User: The target is a GAF domain-containing protein from Streptomyces.

Target sequence: MRLLGRSGDGAAAEDFGFLGLLLAGDRDIAGFVERTIGQVVAYDERRGTDLLRTLDAYFTCGMSPARTKDELHVHVNTVAQRLERVGRLLGEDWQSPARALEIQLALRLHRLSAPPRH

Starting minibinder: SMSLKEILELAEEYLEKAKEALKNPEKYKLYEIDDPIDQLHYELFKFEEEKEEEELSEEEKELIKEIESIIAEMRKIAKKFKAIKAAKAQ

Structure prediction before any mutation:
Amino acid sequence: MRLLGRSGDGAAAEDFGFLGLLLAGDRDIAGFVERTIGQVVAYDERRGTDLLRTLDAYFTCGMSPARTKDELHVHVNTVAQRLERVGRLLGEDWQSPARALEIQLALRLHRLSAPPRH
Amino acid sequence: SMSLKEILELAEEYLEKAKEALKNPEKYKLYEIDDPIDQLHYELFKFEEEKEEEELSEEEKELIKEIESIIAEMRKIAKKFKAIKAAKAQ
Repeated sequence: MRLLGRSGDGAAAEDFGFLGLLLAGDRDIAGFVERTIGQVVAYDERRGTDLLRTLDAYFTCGMSPARTKDELHVHVNTVAQRLERVGRLLGEDWQSPARALEIQLALRLHRLSAPPRH
Repeated sequence: SMSLKEILELAEEYLEKAKEALKNPEKYKLYEIDDPIDQLHYELFKFEEEKEEEELSEEEKELIKEIESIIAEMRKIAKKFKAIKAAKAQ
């Protein structure tokens, strides 16, 4: 498999998401998490919302809004509106296979570094 | 998108409904409190999106503070409602 999705020298580490993190000499995990989900984390902190929790449940529920609403005990329209905000914050391609993998890894890394909240 | 004054009016209406749910918990579900909270956040998000890089006026900051205060009160009601429902289920 090609490590680069396109030809050219000097491709930035950010062009390759998680693979860029692995190939970079300084393995900036915190930077990866910030670039990948930082806007959602910041929004939740500013507003006291649950977008990040909803995003995590969405992936855990197999990207099914119907199962996500059951897990979170909210209306499915609420899930849709939360995910719309996620898309505005992360980019409209956030559900593509490559982006989804990066986001799921960032969510896991973020969860391991964050104190418990209830 | 809704203006901040319209969002505040909606928040006041939703707070009144949340208080009614707390008084009559057997008639309501938790999402009838939580979903309106999410709707208020959604409207605030759309307002911010339309503001883009413009700074908020002092009036706008005060309106957002009022809306956030109502949301905080609704969250307290939701917590009480959830506790009442859990106690009755035992």

Expert: All structures and binding effects here are a model's predictions, not measurements.

User: Would I regret ordering E49L+E68R, binding-wise?

Expert: Probably; predicted binding gets much worse. E49, on binder helix 2, forms a salt bridge with target R88, and E68, on helix 3, forms one with target R47. The variant has no reliable pose. Removing both acids and putting a positive charge near R47 may be responsible, but the swaps can't be judged separately.

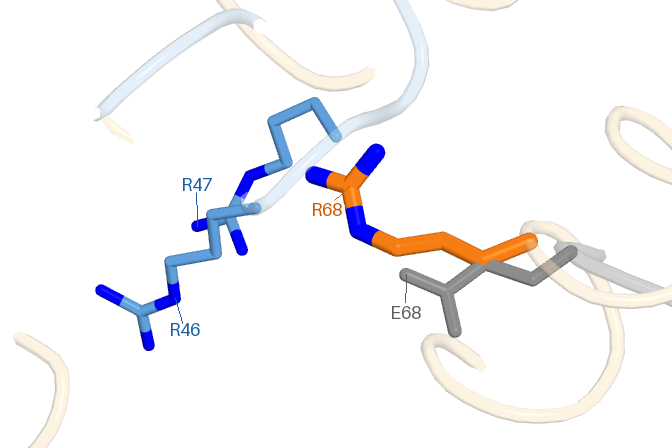
E68R near target R46 and R47, with the old side chain gray, the new one orange and target residues blue. Here and below, any dashes link polar atoms that lie close in one sampled model; the text goes by what most predictions agree on, which may be fewer bonds.

User: Does E48Q lose or gain affinity relative to the starting design?

Expert: It loses predicted affinity. E48, on helix 2, pairs with target R46 and R47, while glutamine keeps only a hydrogen bond to R47. Their shapes are similar, so the charge probably matters.

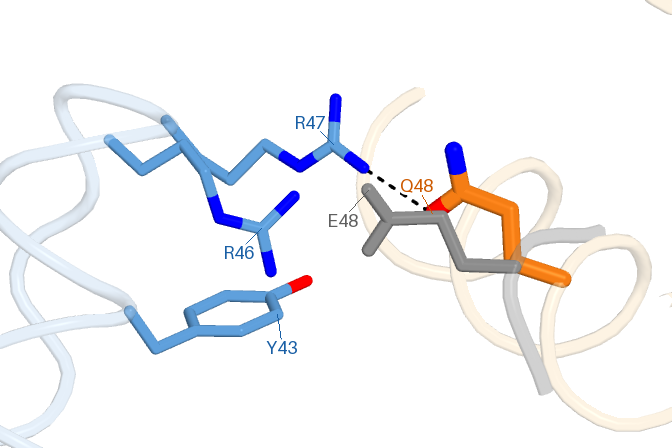
E48Q with target Y43, R46 and R47.

User: Gain, loss or no change from Y42R?

Expert: A predicted loss. Y42, on helix 2, lies against target Q81, E84 and R85 and hydrogen-bonds to E84. Arginine engages only Q81, and binder D35 and Q39 lose hydrogen bonds to target H75 and Q81, respectively. The ring seems to cover this helical surface better than a flexible cation.

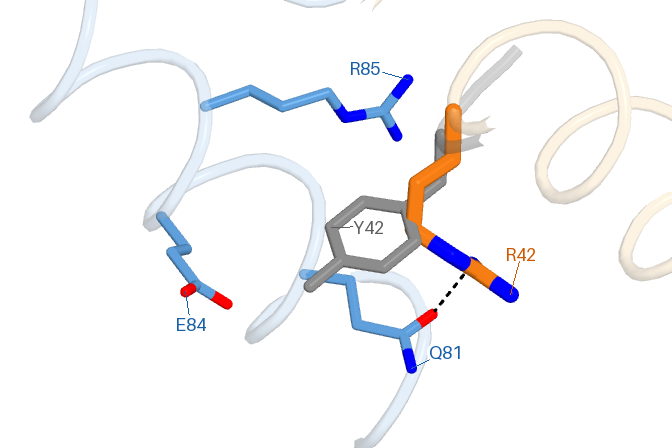
Y42R with target Q81, E84 and R85.

User: Is Y31R+F45E an order I'd regret?

Expert: Probably; modelled binding falls sharply, with no dependable pose. Both sit on helix 2, where Y31 only grazes target H73 but F45 nestles against target Y43, R85, R88 and L89. Replacing that hydrophobic ring with a charge is the likelier cause, though neither swap is isolated.

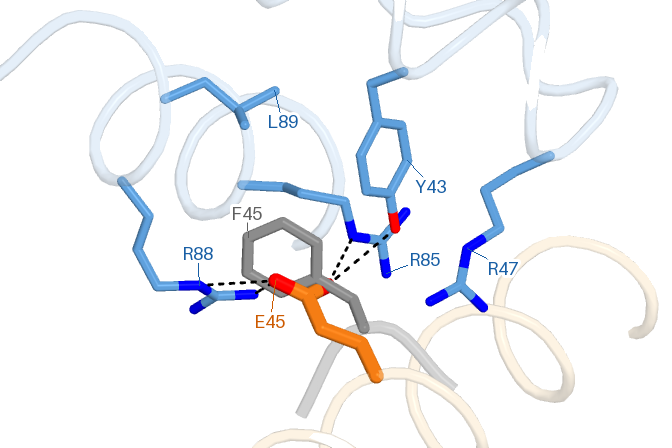
F45E with target Y43, R47, R85, R88 and L89.

User: How does H41D compare with the starting design in affinity?

Expert: It gains a great deal of predicted affinity and becomes the current lead. H41, on helix 2, simply rests against target R47 and T49. Aspartate keeps the T49 contact, forms salt bridges with target R47 and R85, packs against and hydrogen-bonds to target Y43, and bonds to R47 through its backbone. A compact acid between arginines apparently outweighs binder F45 losing target L89 and binder E68 losing its bridge to R47.

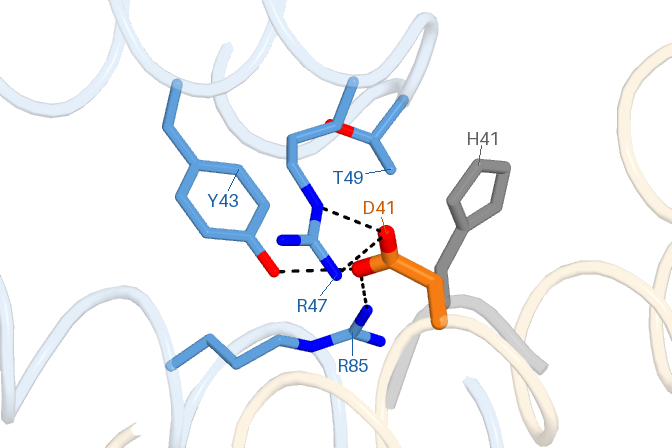
H41D with target Y43, R47, T49 and R85.

User: With H41D in place, gain, loss or no change from D35N?

Expert: A large predicted loss. D35, on helix 2, sits against target H75 and hydrogen-bonds to its backbone and to target T78. Asparagine retains only the T78 bond, and binder D41 stops packing against target Y43. A carboxylate probably accepts hydrogen bonds from this loop and helix better than a neutral amide.

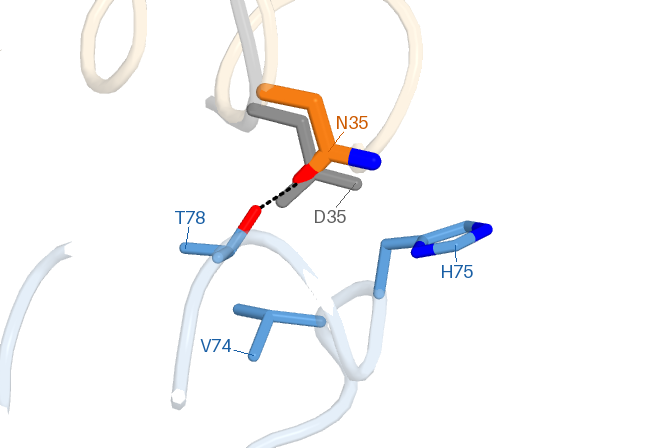
D35N with target V74, H75 and T78.

User: Would I regret D41Y?

Expert: Probably; binding is predicted to be far weaker. Tyrosine touches target R47 and T49 and bonds to the R47 backbone, but gives up the salt bridges and the hydrogen bond to target Y43. New contacts elsewhere, including binder F45 with target L89, don't appear to compensate for the missing charge.

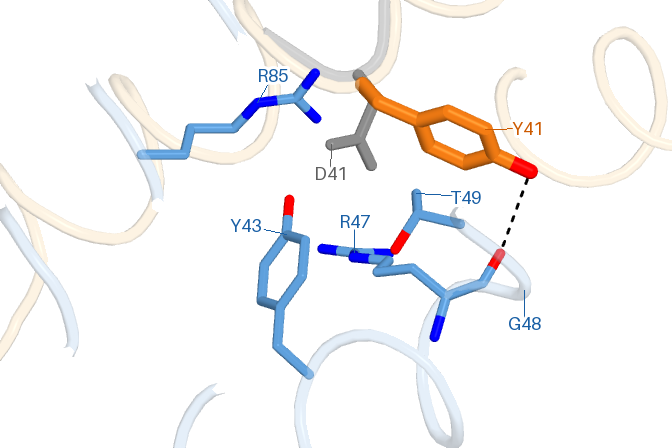
D41Y with target Y43, R47, G48, T49 and R85.

User: Does D35A+D41V lose or gain affinity against the current lead?

Expert: It loses heavily in the prediction, and no convincing pose emerges. Neither nonpolar side chain can reproduce D35's hydrogen bonds to target H75 and T78 or D41's bridges to target R47 and R85. Either swap could contribute.

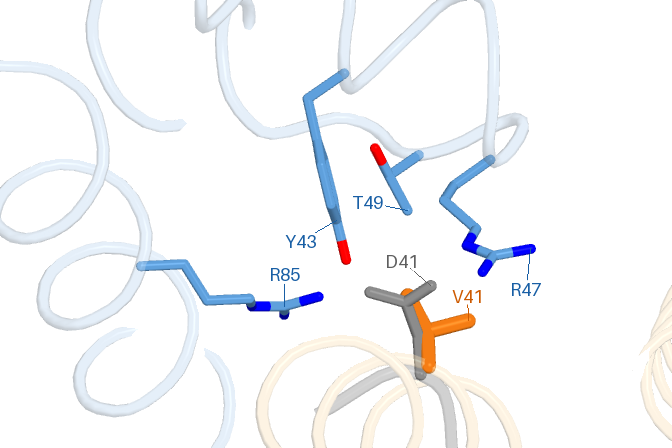
D41V with target Y43, R47, T49 and R85.

User: Gain, loss or no change from Q39F+Y42H?

Expert: A large computed loss. Position 39, on helix 2, only brushes target Q81 with either side chain. H42 still covers target Q81, E84 and R85 but lacks tyrosine's hydrogen bond to E84, and binder D41 loosens its hold on target Y43 and R47. Tyrosine's reach may matter, although Q39F could share the blame.

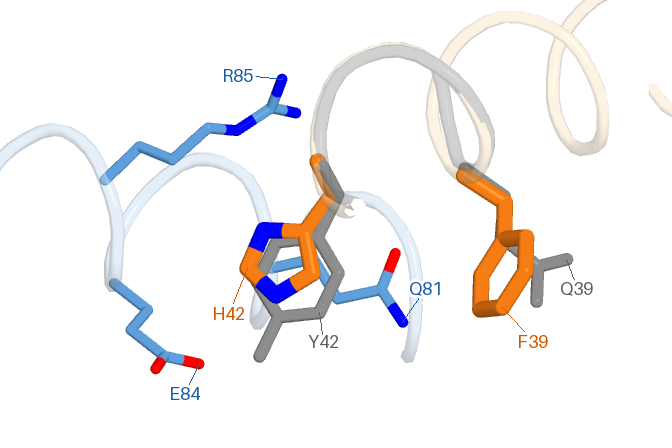
Y42H and Q39F with target Q81, E84 and R85.

User: Is D35E something I'd regret ordering?

Expert: Probably; expected binding gets worse. Glutamate preserves the hydrogen bonds to the target's H75 backbone and T78 but no longer packs against H75. Since the charge stays, the extra length presumably spoils the fit.

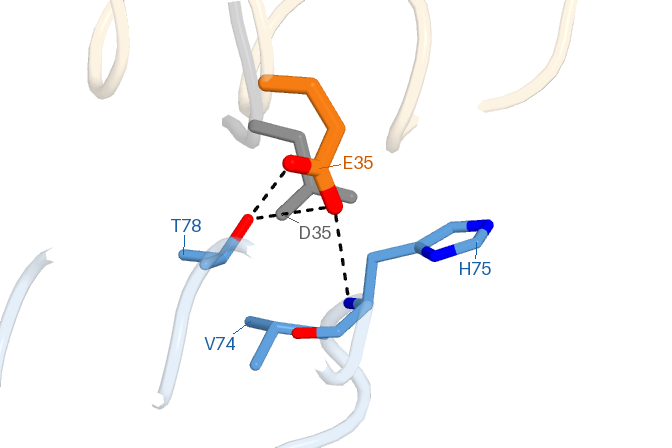
D35E with target V74, H75 and T78.

User: Does D35K+R75K lose or gain affinity?

Expert: It loses much of its predicted affinity. K35 touches target H75 without aspartate's hydrogen bonds. Binder R75, on helix 3, bonds to the backbone of target R47 and G48 and rests against G48; lysine keeps only the G48 bond. Binder D38 also loses its bridge to target R85. The charge reversal at 35 is a plausible cause, but R75K may add to it.

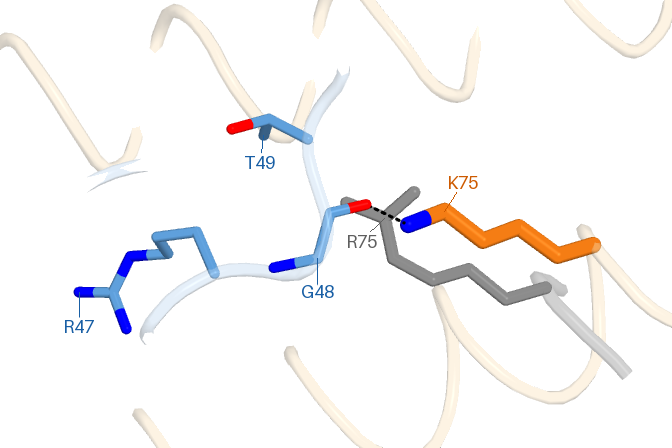
R75K with target R47, G48 and T49.

User: Gain, loss or no change from D38Q+R75K?

Expert: A large predicted loss, with no trustworthy pose. D38, on helix 2, lies against target T78 and R82 and pairs with target R82 and R85. Glutamine can't form salt bridges, and lysine offers fewer hydrogen-bond donors than arginine. Their separate effects are unknown.

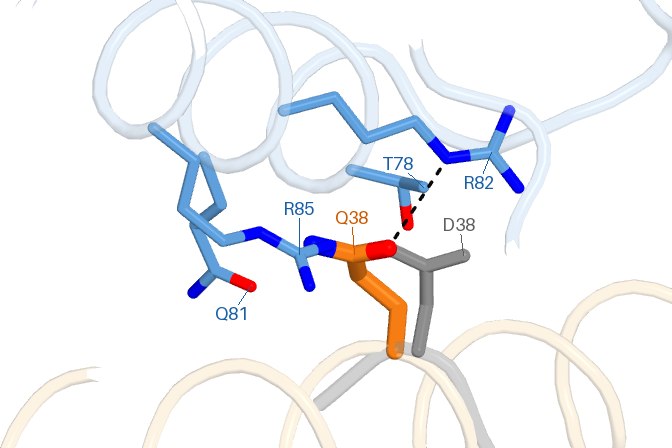
D38Q with target T78, Q81, R82 and R85.

User: Would K46Q be an order to regret?

Expert: Probably; modelled binding weakens. K46, on helix 2, has only a marginal contact with target E84, and glutamine skims target E84 and R88. The contacts don't explain the drop, though a longer-range attraction to E84 may be lost.

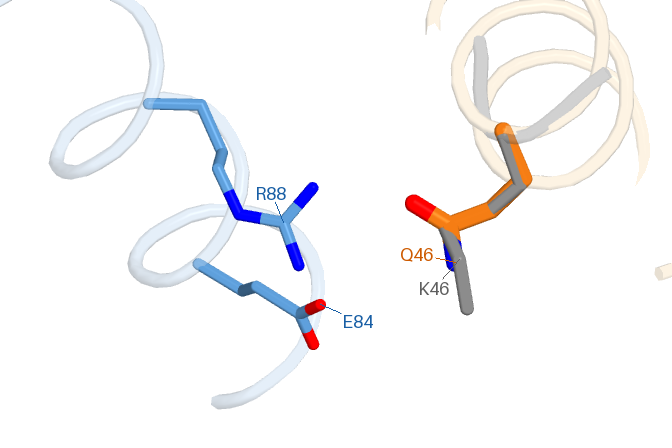
K46Q with target E84 and R88.

User: Does D38N+D41P lose or gain affinity against the current lead?

Expert: Predicted affinity drops steeply, and the pose is unresolved. The swaps remove acids that pair with target R47, R82 and R85, and proline may also distort binder helix 2.

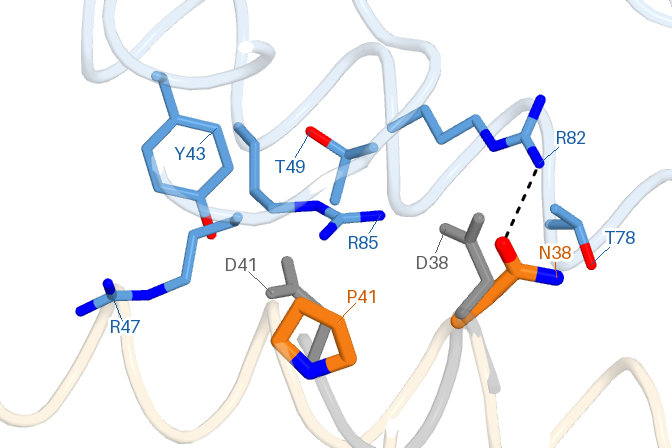
D41P and D38N with target Y43, R47, T49, T78, R82 and R85.

User: Gain, loss or no change from D35V+L44I?

Expert: A large modelled loss. Valine touches target H75 but can't make aspartate's hydrogen bonds. On helix 2, I44 contacts target R47 more closely than leucine does, while binder D41 and E48 each lose an interaction with that arginine. The missing acid at 35 fits the earlier losses, but L44I isn't cleared.

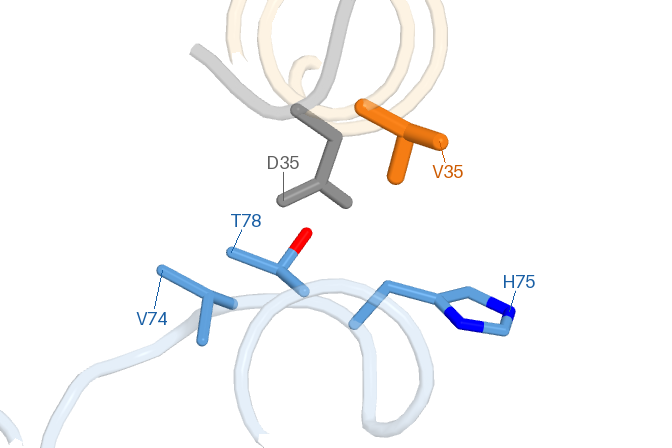
D35V with target V74, H75 and T78.

User: Would I regret ordering Y31A+Q39N?

Expert: No, predicted binding improves, and this becomes the current lead. Y31 only grazes target H73 and V74, and alanine still brushes H73. N39 hydrogen-bonds to target Q81, which Q39 scarcely reaches in the previous lead. Binder D35 now also packs against target V74, and binder E68 regains its bridge to target R47 while binder E48 loses its own. Smaller side chains may let helix 2 settle better, but neither swap can take sole credit.

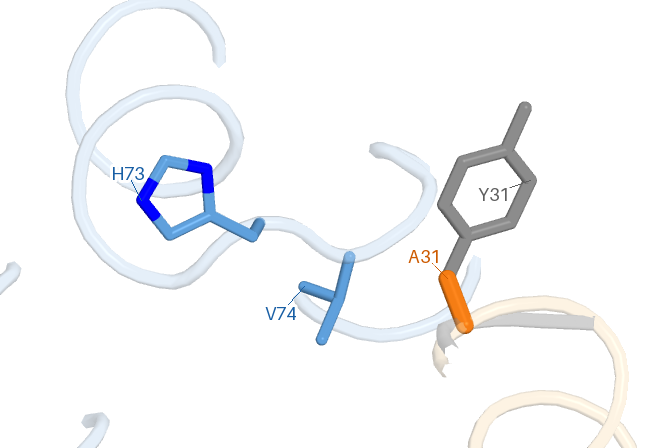
Y31A with target H73 and V74.

User: Does D35A+D41E lose or gain affinity relative to that lead?

Expert: It loses predicted affinity. A35 makes only glancing contact with target H75 and T78. E41 keeps target R47 and T49 but loses Y43 and R85. Binder D38's bridge to R85 and binder N39's bond to target Q81 also disappear. The longer acid may fit less well, but D35A confounds the comparison.

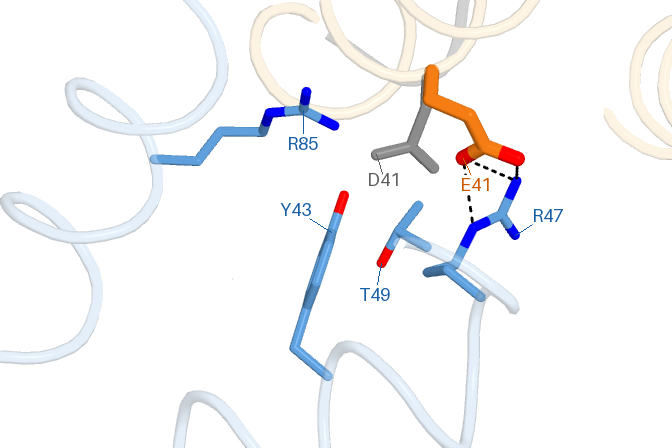
D41E with target Y43, R47, T49 and R85.

User: Which design comes out best, and what does this target want?

Expert: The best carries Y31A+Q39N+H41D, with a confidently modelled interface and far better predicted binding than the start.

Final sequence: SMSLKEILELAEEYLEKAKEALKNPEKYKLAEIDDPIDNLDYELFKFEEEKEEEELSEEEKELIKEIESIIAEMRKIAKKFKAIKAAKAQ

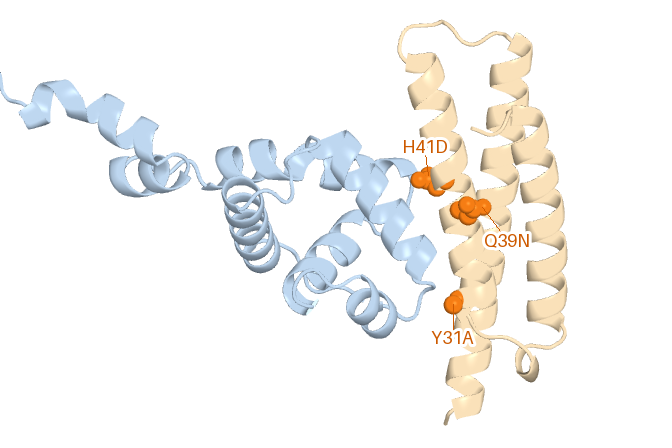
The final complex, with the target pale blue, the binder pale orange and side chains that differ from the start as orange spheres.

The predictions favor an acidic helix 2 facing the target's arginines. Binder D41, the clearest single gain, bridges target R47 and R85, while binder D38 pairs with target R82 and R85. Binder D35 seems to need both its charge and its short length to fit target H75 and T78.

Aromatics supply the packing: binder Y42 against target Q81, E84 and R85, and binder F45 against target Y43, R85 and R88. Around them, binder N39 bonds to target Q81, K46 now pairs with target E84, E49 with target R88, and E68 with target R47, while binder R75 holds the target's R47 and G48 backbone. Support for keeping D38, F45, E49, E68 and R75 comes only from contacts and paired swaps, and A31 and N39 are favored only together.

The predictions argue against neutralizing or reversing the interface acids, including E48, lengthening D35, putting a ring at binder position 41, or replacing Y42 or K46 with the side chains tried.